Designing a minibinder against a DUF4625 domain-containing protein from Ignavibacteriota bacterium

Target sequence: MKKQFFNAAAIAISFLLFSACNNIERHVSDEILEVKLGEYVYQSFTLNENRKKSFNLLVDFTHVSGPSADILLLEKDEFNLLEDGKFVETDYKDKLDVRESFKEEIYLGKPYHDEQYYIVIKHHRSSFIADNIRFKISYEVVEDED

Starting binder sequence: SADEAYKQYLLAVLNAGAEEEGDPEEDEEFIDYLLENSRDEVLRQQRLMSPEEFTRYLKKLFRRWDIYMHAQRRARQ

Modelled complex:
């Protein structure tokens, strides 16, 4: 019994390592998370260098309750600015004033260097409604077919 | 020419430390785009950065260009 349990854990660890090496990552969660006004919640993943393939991020956001959210896709340098309380410029990858659930495919491109990405959920930048946002977030990194 | 020499230098920087070779036609297209549209800014940044910082800068520009071109191709549909 103890031996079988230990072997199952070793298999799970090996599977995660293989997924990280080929940039195929999947995070599926039914957990309801909360974010308070003035705070943020995030998920992170690494996109490793691969000069032969392009990748997409599939995002599945469920808005359970509360005011509108901003959902940002940040690289490491941008996340450091956020952590420092500095302005982070938004771009086409970001979803602002999100009031409803959505699914989206975001092109990540062909990675010529390793990069750390952060999927950040926070209150909409122009909203001061103090109710917590309750939400679910799942994501998957996949190869772009083209 | 001096322009061609600089192009070859940037191609070498883009591929510095690469574990696998990229698509040389795509790399050249990127460098041509960069020199046509941002030459002065690239030269300015090169003077401000260490060689390692400049390599990382150029690789980040490649990704932004790749994303831009992908969006342009979809917009033509």
């Amino acid at each position: 019994m103890k031996k079988q349990f230990f072997n199952a854990a070793a298999i799970a660890i090996s599977f995660l390592l293989f997924s990280a090496c080929n940039n195929i990552e999947r995070h599926v969660s039914d957990e309801i998370l909360e974010v308070k006004l003035g705070e943020y919640v995030y998920q992170s993943f690494t996109l490793n260098e691969n000069r032969k393939k392009s990748f997409n991020l599939l995002v599945d956001f469920t808005h359970v309750s509360g005011p509108s959210a901003d959902i940002l896709l940040l690289e490491k340098d941008e996340f450091n600015l956020l952590e420092d309380g500095k302005f982070v410029e938004t771009d086409y990858k970001d979803k602002l004033d999100v009031r409803e659930s959505f699914k989206e495919e975001i092109y990540l491109g062909k990675p010529y260097h390793d990069e750390q990405y952060y999927i950040v959920i926070k209150h909409h930048r122009s909203s001061f409604i103090a109710d917590n946002i309750r939400f679910k977030i799942s994501y998957e990194v996949v190869e772009d077919e083209d | 020419s001096a322009d061609e020499a600089y192009k070859q230098y940037l191609l070498a920087v883009l591929n510095a430390g690469a574990e696998e070779e990229g698509d040389p036609e795509e790399d050249e297209e990127f460098i041509d785009y960069l020199l046509e549209n941002s030459r002065d800014e690239v030269l300015r940044q090169q003077r401000l950065m260490s060689p390692e910082e400049f390599t990382r800068y150029l690789k980040k520009l490649f990704r932004r260009w790749d994303i831009y071109m992908h969006a342009q191709r979809r917009a033509r549909q």

Every structure and outcome here is a computational prediction, and none was measured experimentally.

Trial 1. Q: What does E21R+R56Y+H70P do to the starting binder, the first parent sequence? A: Predicted affinity decreases sharply. Binder Arg21 gains a backbone hydrogen bond with target Lys52, and Tyr56 settles against target His113, but Pro70 loses histidine's packing on target Tyr107. Proline may also distort the binder's fourth helix. The parent sequence stays.

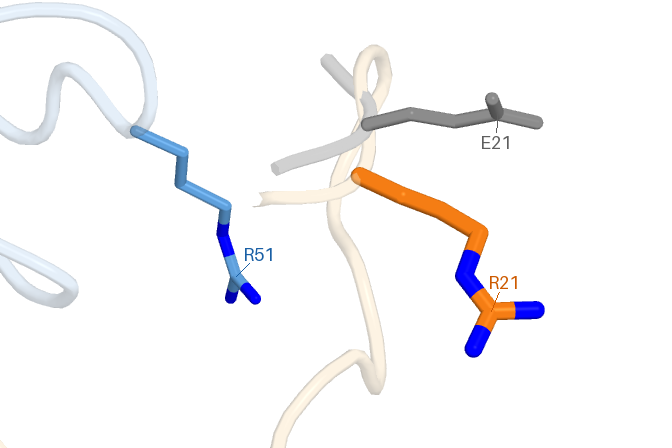
E21R near target Arg51, with the old side chain gray, the new one orange and target residues blue. Here and below, any dashes link polar atoms that lie close in one sampled model; the description keeps to bonds found in a majority of the models.

Trial 2. Q: How does L14I+E19I+D27K fare? A: It is expected to be a much weaker binder and is dropped. No reliable pose emerges, so only the parent sequence offers clues. There, binder Leu14 and Asp27 both rest on target Tyr112, and Asp27 hydrogen bonds to it. Lysine cannot accept that bond, a possible cost.

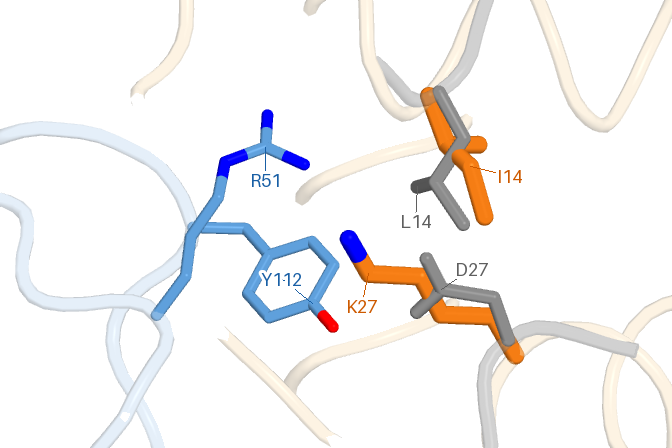
L14I and D27K overlaid on the parent sequence's pose, with target Arg51 and Tyr112.

Trial 3. Q: What follows from E20L+K60R? A: The pair is predicted to diminish binding and is discarded. Binder Arg60 keeps the salt bridge to target Asp77 and adds Glu75, but loses lysine's packing on target His113. Binder loop position 20 only grazes the target either way, so the cause is unclear.

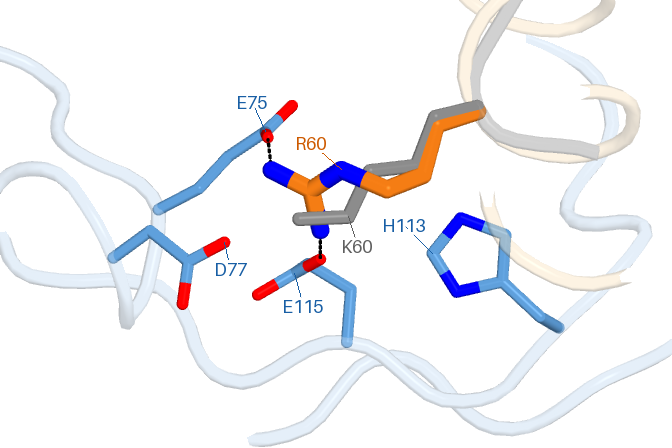
K60R with target Glu75, Asp77, His113 and Glu115.

Trial 4. Q: What is the effect of E19K+E21P in the binder's loop? A: Predicted affinity increases, and this becomes the parent sequence. Binder Glu19 only brushed target Glu49, whereas Lys19 lies against it, makes a backbone hydrogen bond with it and forms a salt bridge with target Asp114. A positive charge plausibly suits this acidic patch. Binder Pro21 makes little contact but may stiffen the loop.

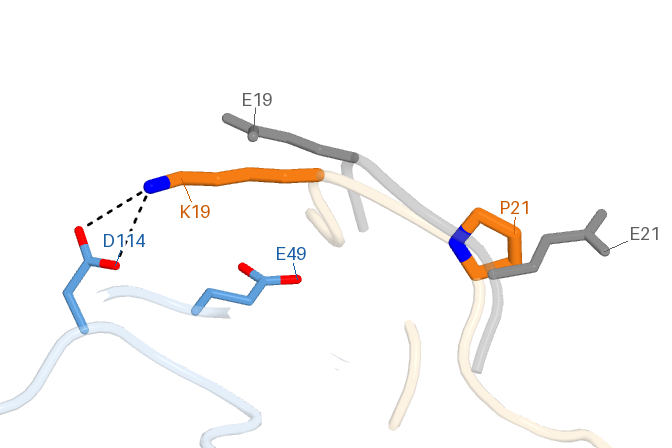
E19K and E21P with target Glu49 and Asp114.

Trial 5. Q: How does E20D+F62V+R64N compare? A: It is predicted to be strongly deleterious and is set aside. The shorter binder Asp20 loses glutamate's packing and hydrogen bond with target Arg51, and neutral Asn64 gives up a salt bridge to target Asp91. Binder Val62 still meets target Tyr112, though neighboring Asp27 no longer packs there.

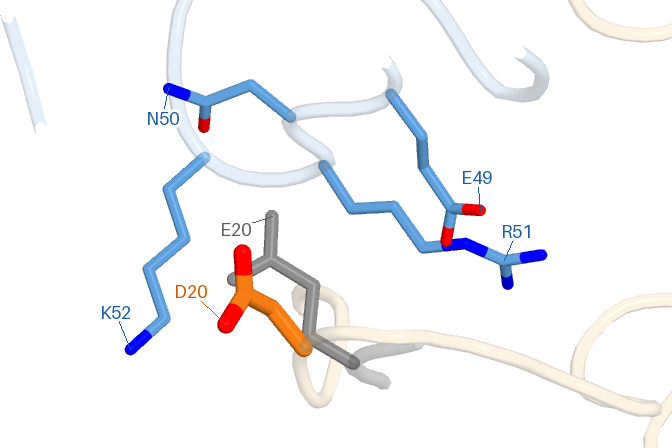
E20D with target Glu49, Asn50, Arg51 and Lys52.

Trial 6. Q: What happens with K19R+D27Q+H70L? A: A large decrease in affinity is predicted, so the parent sequence stands. Despite keeping the charge, binder Arg19 loses the salt bridge to target Asp114 and most contact with Glu49. Binder Gln27 loses the hydrogen bond to target Tyr112, while Leu70 still packs against target Tyr107.

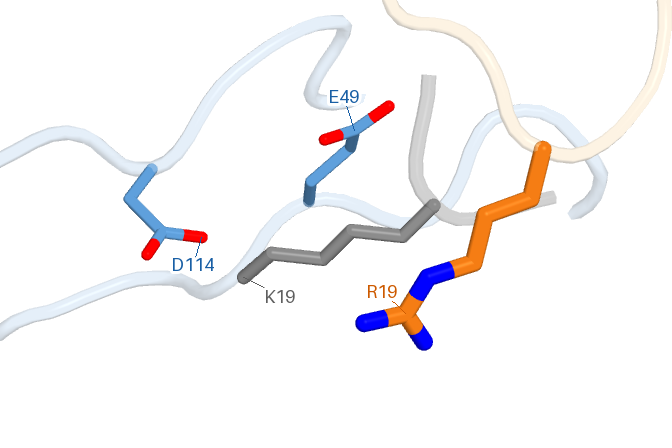
K19R with target Glu49 and Asp114.

Trial 7. Q: What does D66P+I67P do? A: It is predicted to diminish binding greatly, yields no dependable pose and is dropped. In the parent sequence, binder Asp66 hydrogen bonds to target Tyr107 and the Lys110 backbone, while Ile67 contacts target Tyr92 and Tyr107. Consecutive prolines remove those side chains and probably break the helix.

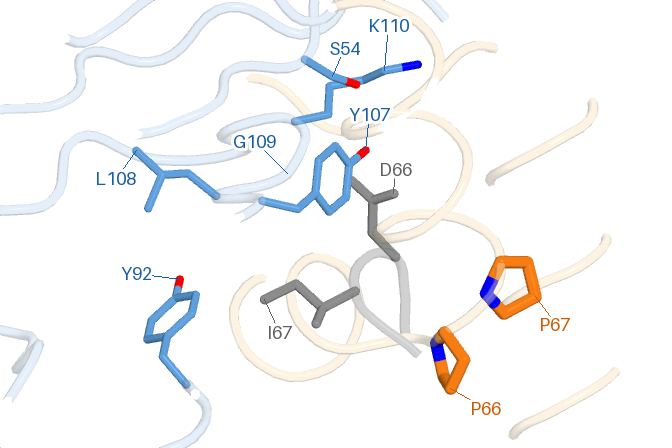
D66P and I67P overlaid on the parent sequence's pose, with target Tyr92, Tyr107 and Lys110.

Trial 8. Q: And N15Y+D66N+I67T? A: A far weaker binder is expected, with no trustworthy pose, and it is not kept. The changes replace binder Asn15, which hydrogen bonds to target Arg51, neutralize Asp66 and put polar threonine where Ile67 met the target's tyrosines. Any of these could contribute.

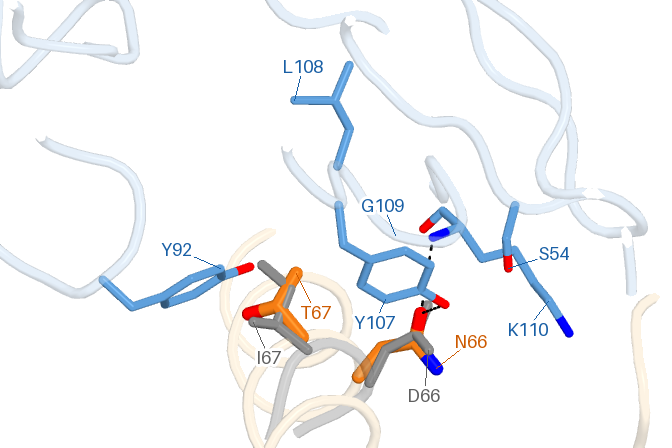
D66N and I67T with target Tyr92, Tyr107 and Lys110.

Trial 9. Q: What comes of R56Y+I67L+A71R? A: The combination is predicted to boost binding and becomes the parent sequence. Binder Tyr56 rests on target His113, where arginine had no lasting contact. Binder Leu67 keeps target Tyr92 and Tyr107 and also reaches Asp91, which binder Arg71 merely grazes. Binder Arg63 gains a hydrogen bond to target Tyr92. Broader packing may explain the gain.

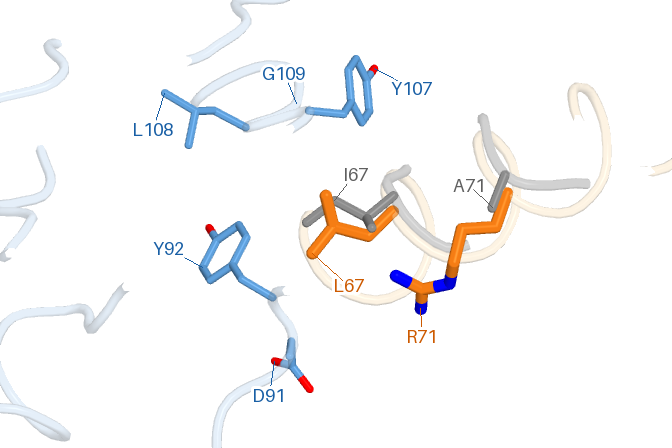
I67L and A71R with target Asp91, Tyr92 and Tyr107.

Trial 10. Q: How does D27W+D66S perform? A: Predicted affinity decreases steeply, and the parent sequence is retained. The pose is too uncertain to read. Both changes remove binder carboxylates that hydrogen bonded to target tyrosines, Tyr112 and Tyr107 respectively, and bulky tryptophan and short serine are probably poor substitutes.

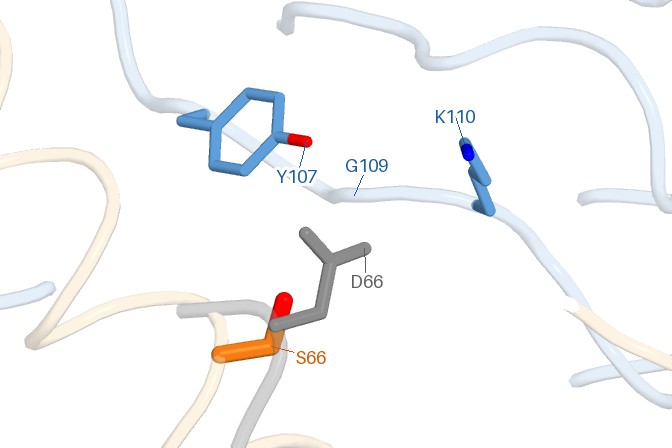
D66S with target Tyr107, Gly109 and Lys110.

Trial 11. Q: What results from F62H+L67F? A: These changes are predicted to be highly deleterious and are discarded. Binder His62 loses phenylalanine's packing on target Tyr112. Binder Phe67 adds target Leu108 and Gly109 but leaves Asp91, as does binder Arg64, and binder Pro21 loses a backbone bond to target Lys52. The larger ring at 67 may shift the helix.

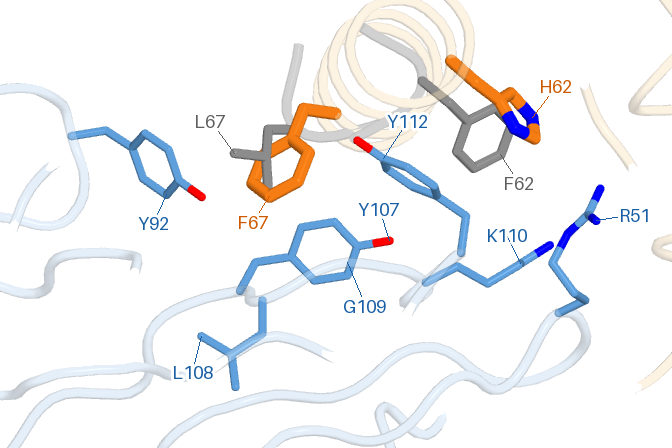
L67F and F62H with target Tyr92, Tyr107, Leu108, Gly109 and Tyr112.

Trial 12. Q: Where does D27E+K59H lead? A: It is expected to be a stronger binder and takes over as the parent sequence. Binder Glu27 preserves the hydrogen bond and packing with target Tyr112. Binder His59 contacts target Tyr112 and His113 as lysine did, but being mostly neutral, it likely relieves repulsion from target Arg51. Binder Lys60 also gains packing on target His113.

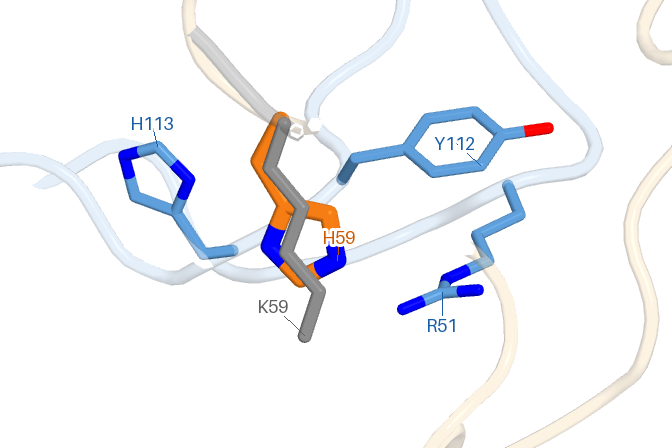
K59H with target Arg51, Tyr112 and His113.

Trial 13. Q: What about P21M+Y56R+K60Y? A: Predicted affinity decreases, so the changes are not kept. Binder Met21 retains the backbone bond to target Lys52, and Arg56 still meets target His113. The likeliest cost is binder Tyr60, which abandons lysine's salt bridges with target Glu75, Asp77 and Glu115.

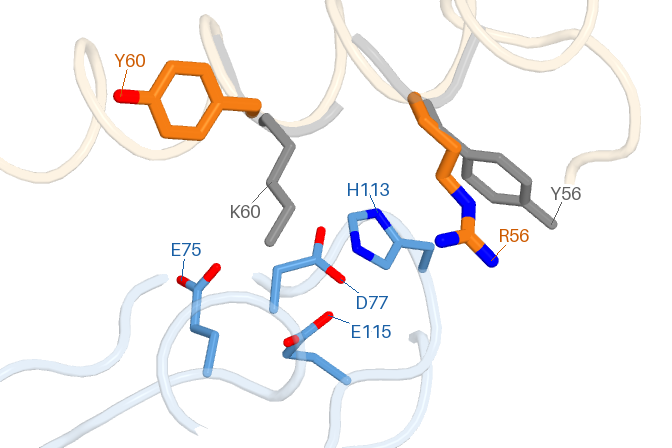
K60Y and Y56R with target Glu75, Asp77, His113 and Glu115.

Trial 14. Q: What does E27R+R63I+H70N bring? A: It is predicted to diminish binding severely, gives no reliable pose and is dropped. Isoleucine cannot reproduce binder Arg63's salt bridges to target Glu75 and Asp91 or its hydrogen bond to Tyr92. The binder also gives up the carboxylate facing target Tyr112 and the ring facing Tyr107.

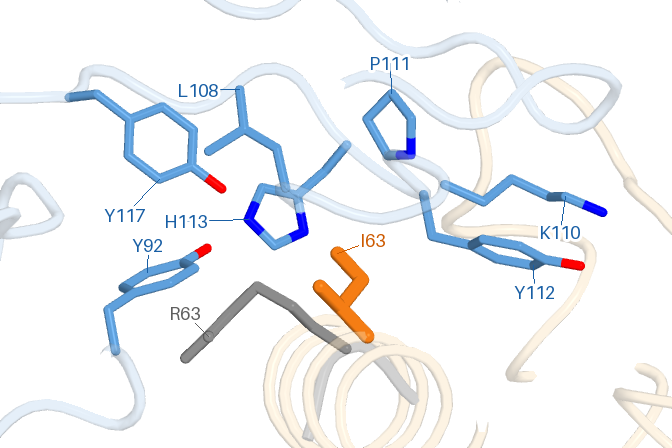
R63I overlaid on the parent sequence's pose, with target Tyr92, His113 and Tyr117.

Trial 15. Q: How does R64F+H70Q do? A: A weaker binder is expected, and the parent sequence remains. Binder Gln70 still lies against target Tyr107, but Phe64 loses arginine's packing and salt bridge with target Asp91. The missing charge pair is a plausible cause.

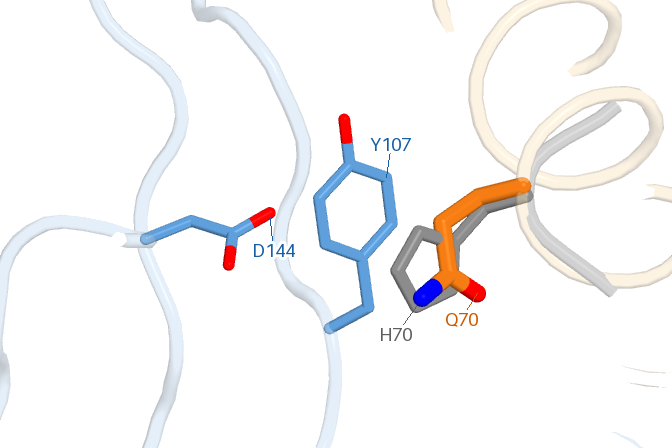
H70Q with target Tyr107 and Asp144.

Trial 16. Q: What is the effect of L14E+E27D? A: The pair is predicted to be deleterious and is discarded. Binder Glu14 keeps the backbone bond to target Arg51, both new residues pack on target Tyr112, and binder Asp27 still hydrogen bonds to it. The contacts do not explain the decline.

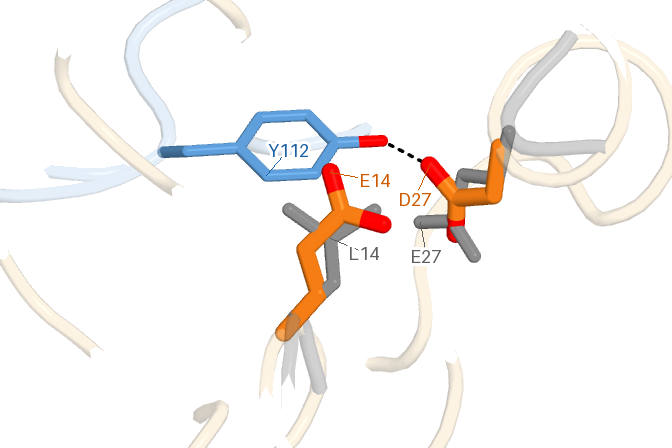
L14E and E27D with target Tyr112.

The best design comes from trial 12 and carries E19K+E21P+D27E+R56Y+K59H+I67L+A71R. It is expected to be a much stronger binder than the start, and its interface is modelled with confidence.

Final binder sequence: SADEAYKQYLLAVLNAGAKEPGDPEEEEEFIDYLLENSRDEVLRQQRLMSPEEFTYYLHKLFRRWDLYMHRQRRARQ

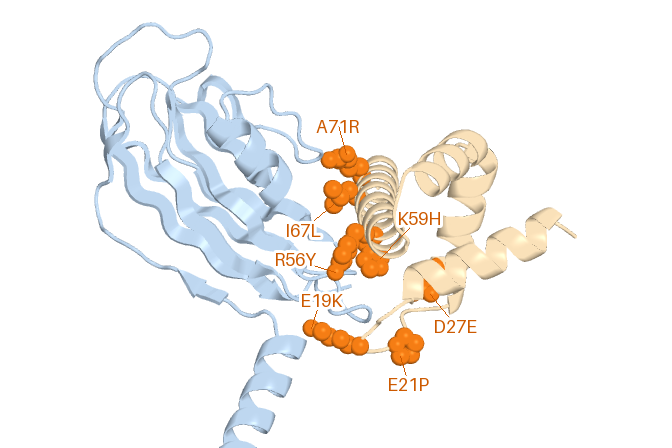
The final complex, with the target pale blue, the binder pale orange and side chains that differ from the start as orange spheres.

Because changes were always combined, individual preferences are inferences. Around target Tyr112 and His113, the predictions favor hydrophobic binder residues at 14 and 62, a carboxylate at 27, tyrosine at 56 and histidine at 59. Around target Tyr107 and Tyr92, they favor binder Asp66 for hydrogen bonds, with Leu67 and His70 for packing. The target's acidic residues call for positive binder side chains: Lys19 for Asp114, Lys60 for Glu75, Asp77 and Glu115, and Arg63 and Arg64 for Asp91. Binder Asn15, Ala18 and Glu26 maintain contacts with target Arg51 and Lys110.

The predictions disfavor proline in the fourth helix, removing the carboxylate at 27 or 66, and neutralizing 60, 63 or 64. Matching charge alone may not suffice, since the variants with arginine in place of binder Lys19 or Lys60 are both predicted to bind more weakly.